Engineer: Which surface of the target does this binder cover?

Analyst: A mostly helical stretch of chorismate mutase, where alanines and a proline lie among charged side chains. The 89-residue minibinder lays two helices across it. The structures and binding effects discussed here all come from computational prediction, not from laboratory measurement.

Engineer: Here is the target: MVVTCNSLEDVRQNIDRLDRQMVTLLAERGAYVAQAARFKKDTDAVKAPARVEQVIAKVRALAEDAGASPAVTEQVYRAMIAAFIEQELSEHARQAKTPTD

And the starting design: SGAARRQAYEETLRSYRRSLKDVPEILRDMKQDVLDTRANYERLKGQGSPEAEAARRAFTRAVRFHADFQGTSARLLQSLREKLAELDQ

Backbone model:
């Protein structure tokens, strides 16, 4: 529930509380994304652009249900998904069985 | 460089081919979800129950997911075609 704030400091304290919660959720989401990576055999499966669009459509609808901006939610999720994909691609490169120069 | 351009082209082509495979699969699943949620809503409508309202919301959401994905997936495929054409020049 969003409370009415009486100062900028009150606003900042509430945002800090939410930021801690959001970072915890990012850690949990990242752990499941890492598990999914074990089931993906190549970089095309990790990138999967159409699956990204599927996730975006879902979170836009979730945003409407929650009273959040679908546009803001989409922008955040596109950045988050891109970051997780980049991390997965970097991990794949480190675990390649054939050494590369 | 020429090597970098060829690599970008091949990566884009792989993404395009993967998307051509994945988009119809996702659309079929979404269409089935629309049909399933519609059938459930039709069975429950008129009851005035929380279950009937949940069924209506699930059906409405499934229709929206399908429509939104049709739009975003079409834009994805078009953007990949345009990038391939650009890199081919």
């Amino acid at each position: 529930m969003v409370v009415t704030c009486n100062s900028l400091e009150d606003v900042r304290q509430n945002i800090d509380r939410l930021d801690r919660q959001m970072v915890t959720l990012l850690a949990e989401r990242g752990a499941y994304v890492a598990q999914a990576a074990r089931f993906k055999k190549d970089t095309d499966a990790v990138k999967a652009p159409a699956r990204v669009e599927q996730v975006i459509a879902k979170v836009r609808a979730l945003a409407e249900d929650a009273g959040a901006s679908p546009a803001v939610t989409e922008q955040v999720y596109r950045a988050m998904i891109a970051a997780f994909i980049e991390q997965e691609l970097s991990e794949h490169a480190r675990q390649a069985k054939t050494p590369t120069d | 460089s020429g090597a970098a351009r060829r690599q970008a082209y091949e990566e884009t082509l792989r993404s395009y081919r993967r998307s051509l495979k994945d988009v119809p699969e996702i659309l079929r699943d979404m269409k089935q979800d629309v049909l399933d949620t519609r059938a459930n809503y039709e069975r429950l409508k008129g009851q005035g129950s929380p279950e009937a309202e949940a069924a209506r919301r699930a059906f409405t959401r499934a229709v929206r997911f399908h429509a939104d994905f049709q739009g975003t997936s079409a834009r994805l495929l078009q953007s990949l075609r345009e990038k391939l054409a650009e890199l081919d020049q």

The first round is S19->E, in binder helix 1, where the serine only grazes target P49 and A50. If I were ordering this variant, should I expect better or worse binding?

Analyst: Far worse, by the prediction. The variant has no reliable placement on the target. A long, charged glutamate probably fits poorly beside those small nonpolar residues.

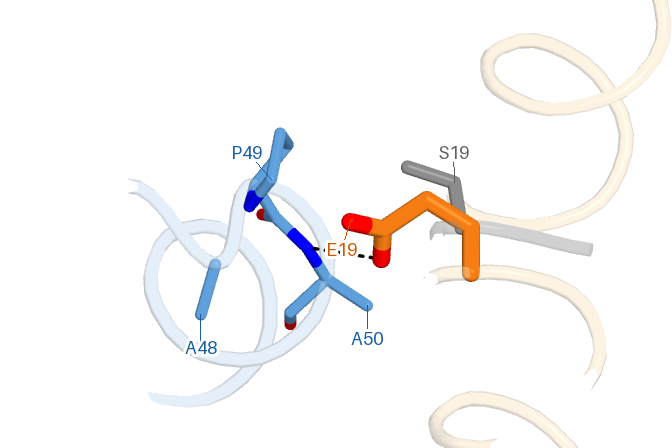
S19->E near target A48, P49 and A50, with the old side chain gray, the new one orange and target residues blue. Only one of the repeated predictions is pictured each time, with dashes for its possible hydrogen bonds; the text counts only contacts that most of the models share.

Engineer: In binder helix 2, F65 rests against target K58 and A61. Is F65->W harmful or helpful to the complex?

Analyst: Neither; it is predicted to be roughly neutral. Tryptophan keeps the contact with K58 but not A61, so the larger ring seems to offer nothing extra. F65 stays.

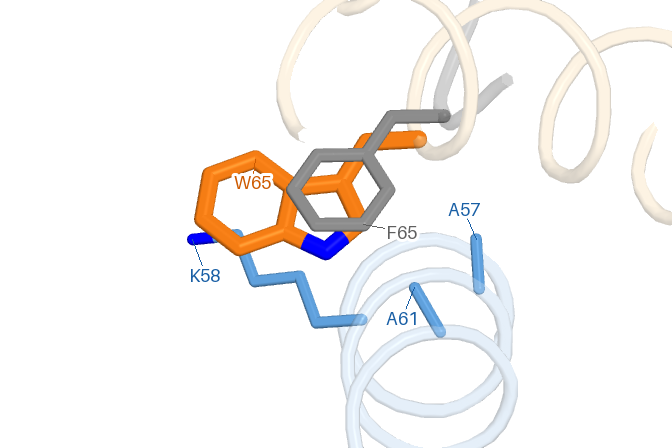
F65->W with target A57, K58 and A61.

Engineer: Binder D68, on the same helix, just brushes target A57. Would D68->V be a step backward?

Analyst: No, in the model it is more like standing still. Valine does settle against A57, but that small nonpolar gain may only offset giving up an acid near target R60. The aspartate is kept.

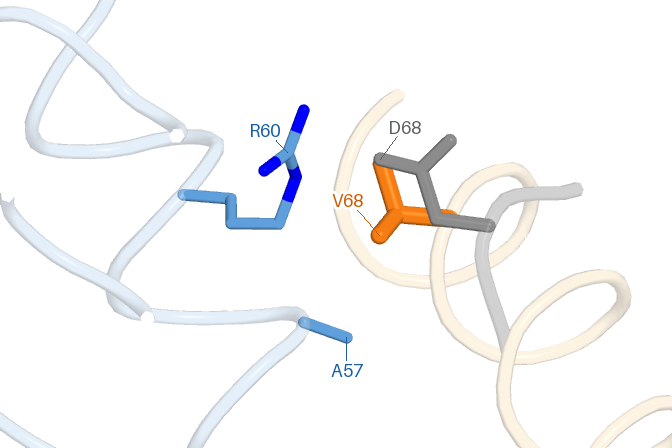
D68->V with target A57 and R60.

Engineer: D22 in binder helix 1 makes glancing contact with target A48, A50 and R51. Is D22->W an improvement?

Analyst: No, it is a large predicted step backward, with no dependable bound structure. There may be too little room for tryptophan, and a negative charge near R51 is lost as well.

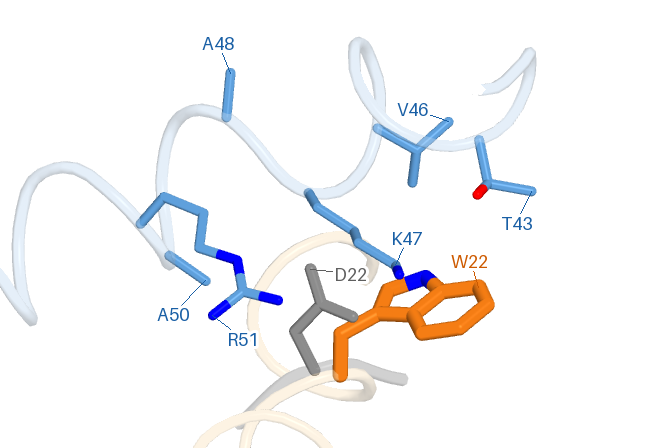
D22->W with target T43, V46, K47, A48, A50 and R51.

Engineer: L76 in binder helix 2 lies against target P49, A50 and E53. Is L76->K likely to make the binder stickier?

Analyst: No, it is expected to be far less sticky, and the model cannot place it with confidence. Lysine might seem a partner for E53, but it likely puts a charge where the proline and alanine need nonpolar cover.

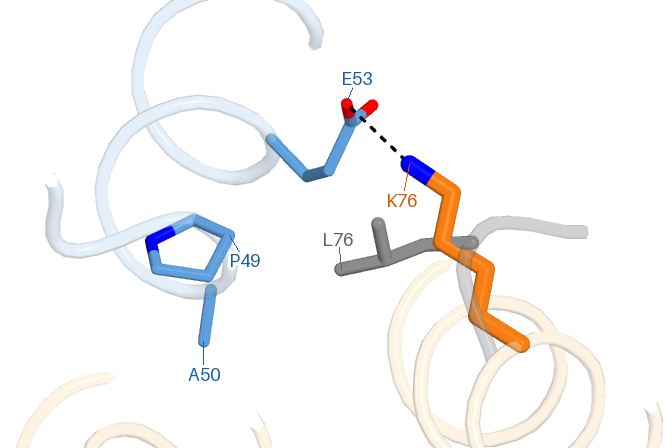
L76->K with target P49, A50 and E53.

Engineer: E25 in binder helix 1 forms a salt bridge with target R51. Does E25->W help or hurt?

Analyst: It hurts badly in the prediction, and no clear binding arrangement emerges. Tryptophan cannot replace the charge pairing, which suggests that the bridge helps hold this helix in position.

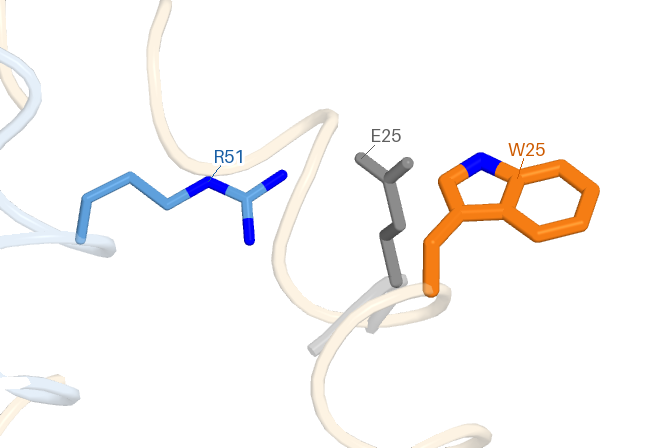
E25->W with target R51.

Engineer: R61 in binder helix 2 makes another salt bridge, to target D65. Would R61->A bind better or worse than the best design so far?

Analyst: Worse; predicted binding drops, and the placement becomes uncertain. Alanine has neither the reach nor the charge to pair with that aspartate, which is the likely cause. The starting design remains the best so far.

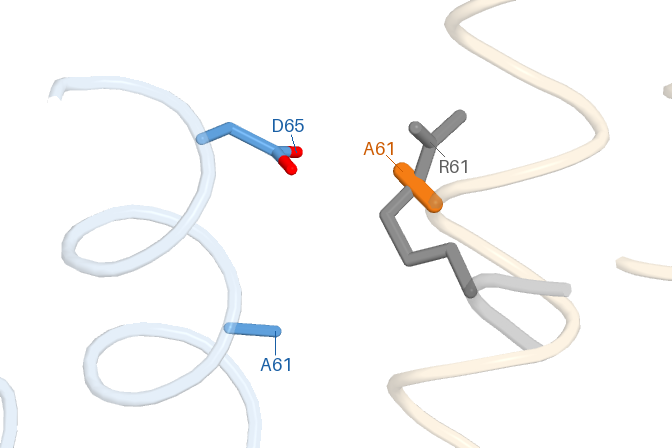
Binder R61->A with target A61 and D65.

Engineer: S15 in binder helix 1 scarcely reaches target P49. Is S15->L harmful or helpful?

Analyst: Helpful, according to the model. Leucine fits against target D44, K47 and P49, and binder E11 gains a salt bridge with K47. The longer nonpolar side chain probably fills space that serine leaves open, covering the proline ring and the lysine's carbon chain. This becomes the best design so far, and the mutation is carried forward.

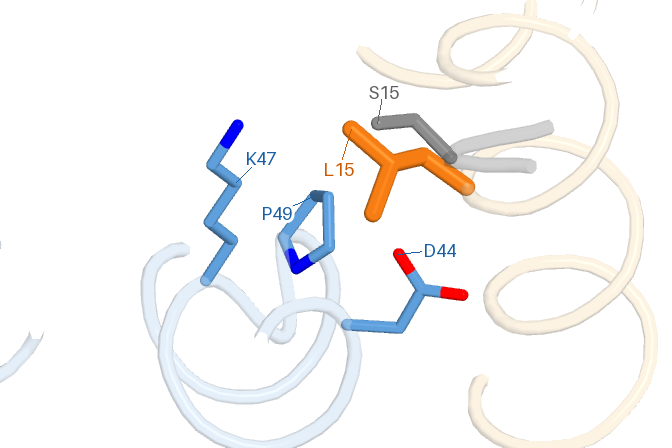
S15->L with target D44, K47 and P49.

Engineer: On that background, would L76->M be a step backward? This is the binder leucine covering target P49, A50 and E53.

Analyst: No, predicted binding holds about level. Methionine meets the same residues. Taken with the lysine result, this suggests that the position needs nonpolar character more than an exact shape. Leucine stays.

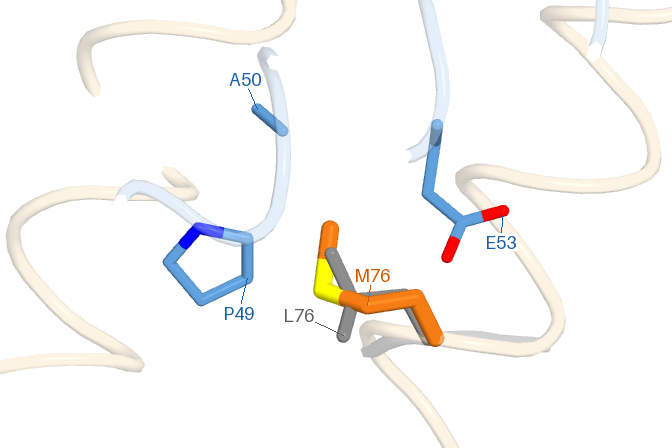
L76->M with target P49, A50 and E53.

Engineer: F69 in binder helix 2 presses against target E53 and Q54. Is F69->M an improvement over the best design so far?

Analyst: No, it is a computed step backward. Methionine still touches both, but contacts shift elsewhere: binder L15 loses target D44, and binder F65 trades target Q54 and A57 for A61. The rigid ring may seat the binder in a way that a flexible chain cannot.

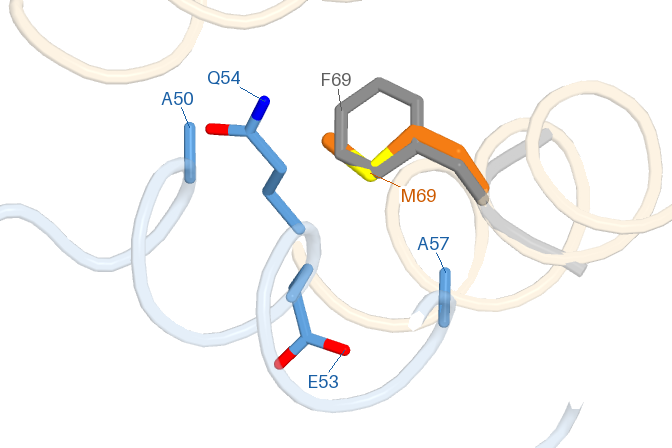
F69->M with target A50, E53, Q54 and A57.

Engineer: V23 in binder helix 1 has only marginal contact with target A50. Is V23->A likely to make the binder stickier?

Analyst: No, it is predicted to be much less sticky, with no trustworthy docked structure. So faint a contact doesn't explain the loss. Valine might support the packing between the binder's own helices, but that is conjecture.

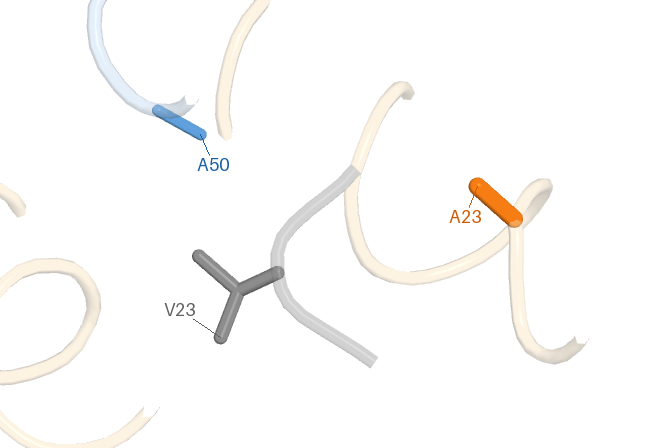
V23->A, laid onto the earlier design's pose, with target A50.

Engineer: Back to binder F69 and its contact with target E53 and Q54. Does F69->H help or hurt?

Analyst: It hurts modelled binding severely, leaving no convincing placement. Histidine keeps a ring but is smaller and more polar. Since methionine also falls short, the site appears to favor a side chain that is both aromatic and hydrophobic.

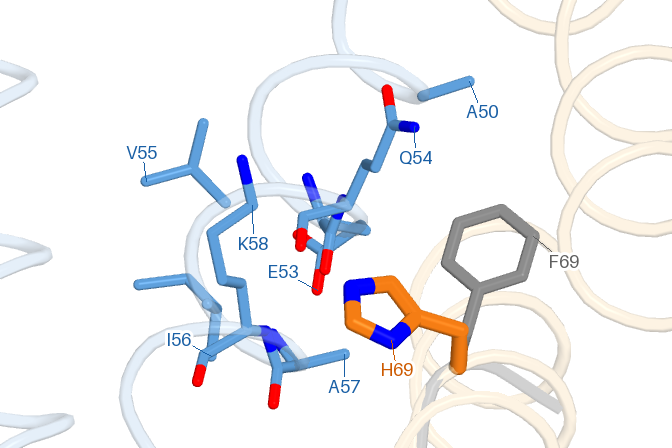
F69->H, laid onto the earlier design's pose, with target A50 and E53 through K58.

Engineer: T72 in binder helix 2 touches target E53 and hydrogen-bonds to it. If I order T72->R, should I expect better or worse binding?

Analyst: Better; predicted binding improves. Arginine forms salt bridges with target E53 and E74 and lies along target I56 and A57, while binder R61 gains contact with target A61. The new charge also comes close to the target's positive R60 and R78, but the pairing and packing apparently outweigh that repulsion. T72->R joins S15->L in the best design so far.

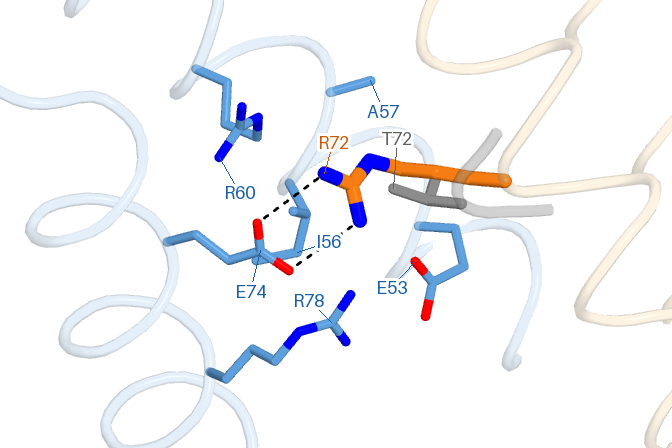
T72->R with target E53, I56, A57, R60, E74 and R78.

Engineer: In this design, binder F65 sits against target Q54, A57 and K58. Is F65->A harmful or helpful to the complex?

Analyst: Helpful, the prediction says. Alanine keeps only the K58 contact, but binder R57 and R61 now both nestle against target D65. Removing the ring may let this part of helix 2 settle closer, which would also fit tryptophan bringing no gain. The mutation is carried forward with the other two.

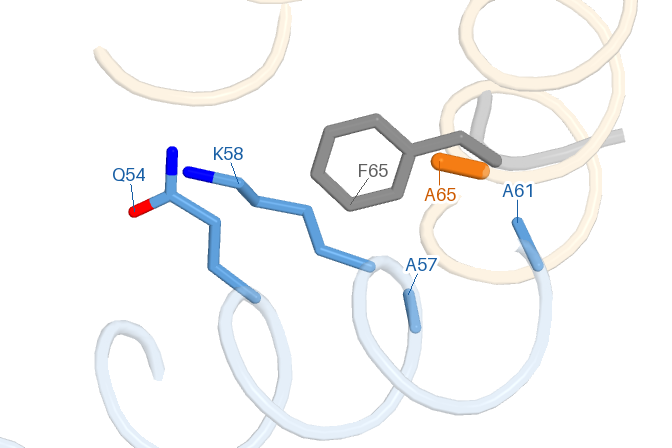
F65->A with target Q54, A57, K58 and A61.

Engineer: E11 in binder helix 1 has that salt bridge with target K47. Would E11->K be a step backward?

Analyst: No, the computed result is closer to standing still. The bridge gives way to neighboring positive charges, and binder R61 loses its contact with target A61. The contacts don't explain why this costs so little, though exposed lysines may simply bend apart. E11 is retained.

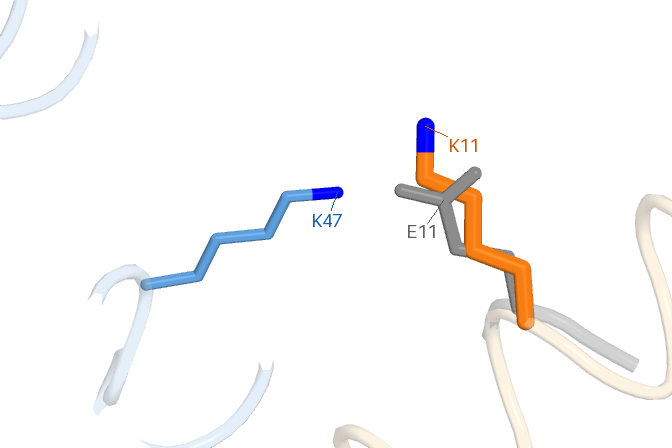
E11->K with target K47.

Engineer: Binder S19 still only skims target P49 and A50. Is S19->T an improvement?

Analyst: No, it is predicted to be on par. Threonine touches them just as lightly, and binder L15 picks up contact with target D44. A small, uncharged side chain seems acceptable here, where glutamate is not. Serine stays.

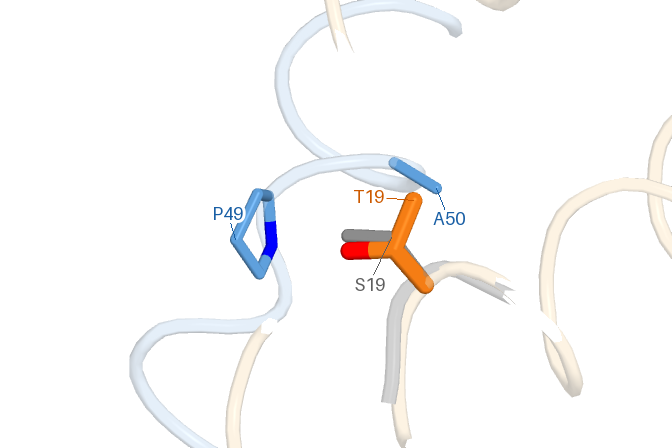
S19->T with target P49 and A50.

Engineer: Binder A65 rests on target K58. Is A65->D likely to make the binder stickier?

Analyst: No, it is expected to be far less sticky. The aspartate touches K58 without forming a salt bridge. Binder R57 and R61 lose their packing against target D65, and binder D68 loses a salt bridge with target R60. A charge confined in this close approach probably disturbs the neighboring stretch of helix 2.

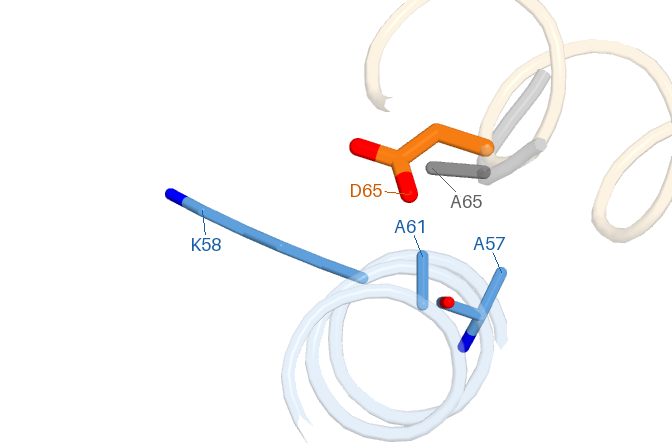
Binder A65->D with target A57, K58 and A61.

Engineer: Which design is best overall?

Analyst: The one carrying S15->L, F65->A and T72->R. It is predicted to bind far better than the start, and its interface is modelled with confidence.

Its sequence is: SGAARRQAYEETLRLYRRSLKDVPEILRDMKQDVLDTRANYERLKGQGSPEAEAARRAFTRAVRAHADFQGRSARLLQSLREKLAELDQ

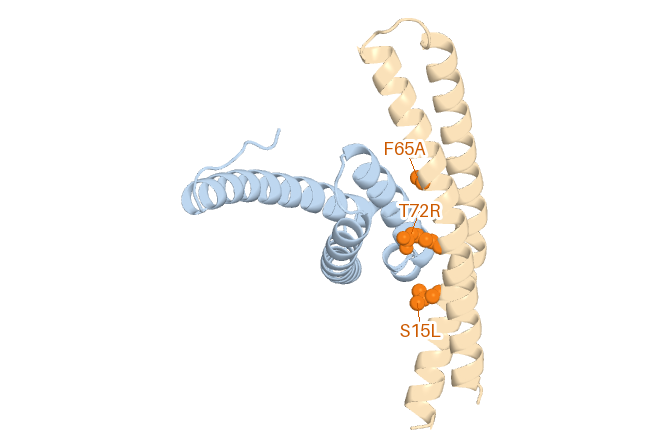
The whole final complex, with the target pale blue, the binder pale orange and the side chains that differ from the start as orange spheres.

Engineer: So what does this target want from a binder?

Analyst: The predictions favor a nonpolar center bordered by charge pairs. Binder L15 and L76 cover the area around target P49, with methionine an acceptable substitute at 76. At binder position 69, against target E53 and Q54, phenylalanine does best of the residues tried. Binder position 65 favors alanine over a large ring or an acid.

Around that center, they favor binder E25 facing target R51, binder R61 facing target D65, and binder R72 reaching target E53 and E74. The binder's E11 bridge appears dispensable. Binder R14, R18, I26, R57 and R64 also make contacts, but no mutation tests their importance.

The changes to avoid, on these predictions, are an acid at binder position 19 or 65, lysine at 76, tryptophan at 22 or 25, methionine or histidine at 69, and alanine at 23 or 61. Even the binder's lightly touching positions can be demanding, so the model favors keeping 19 small and neutral and leaving D22 and V23 in place.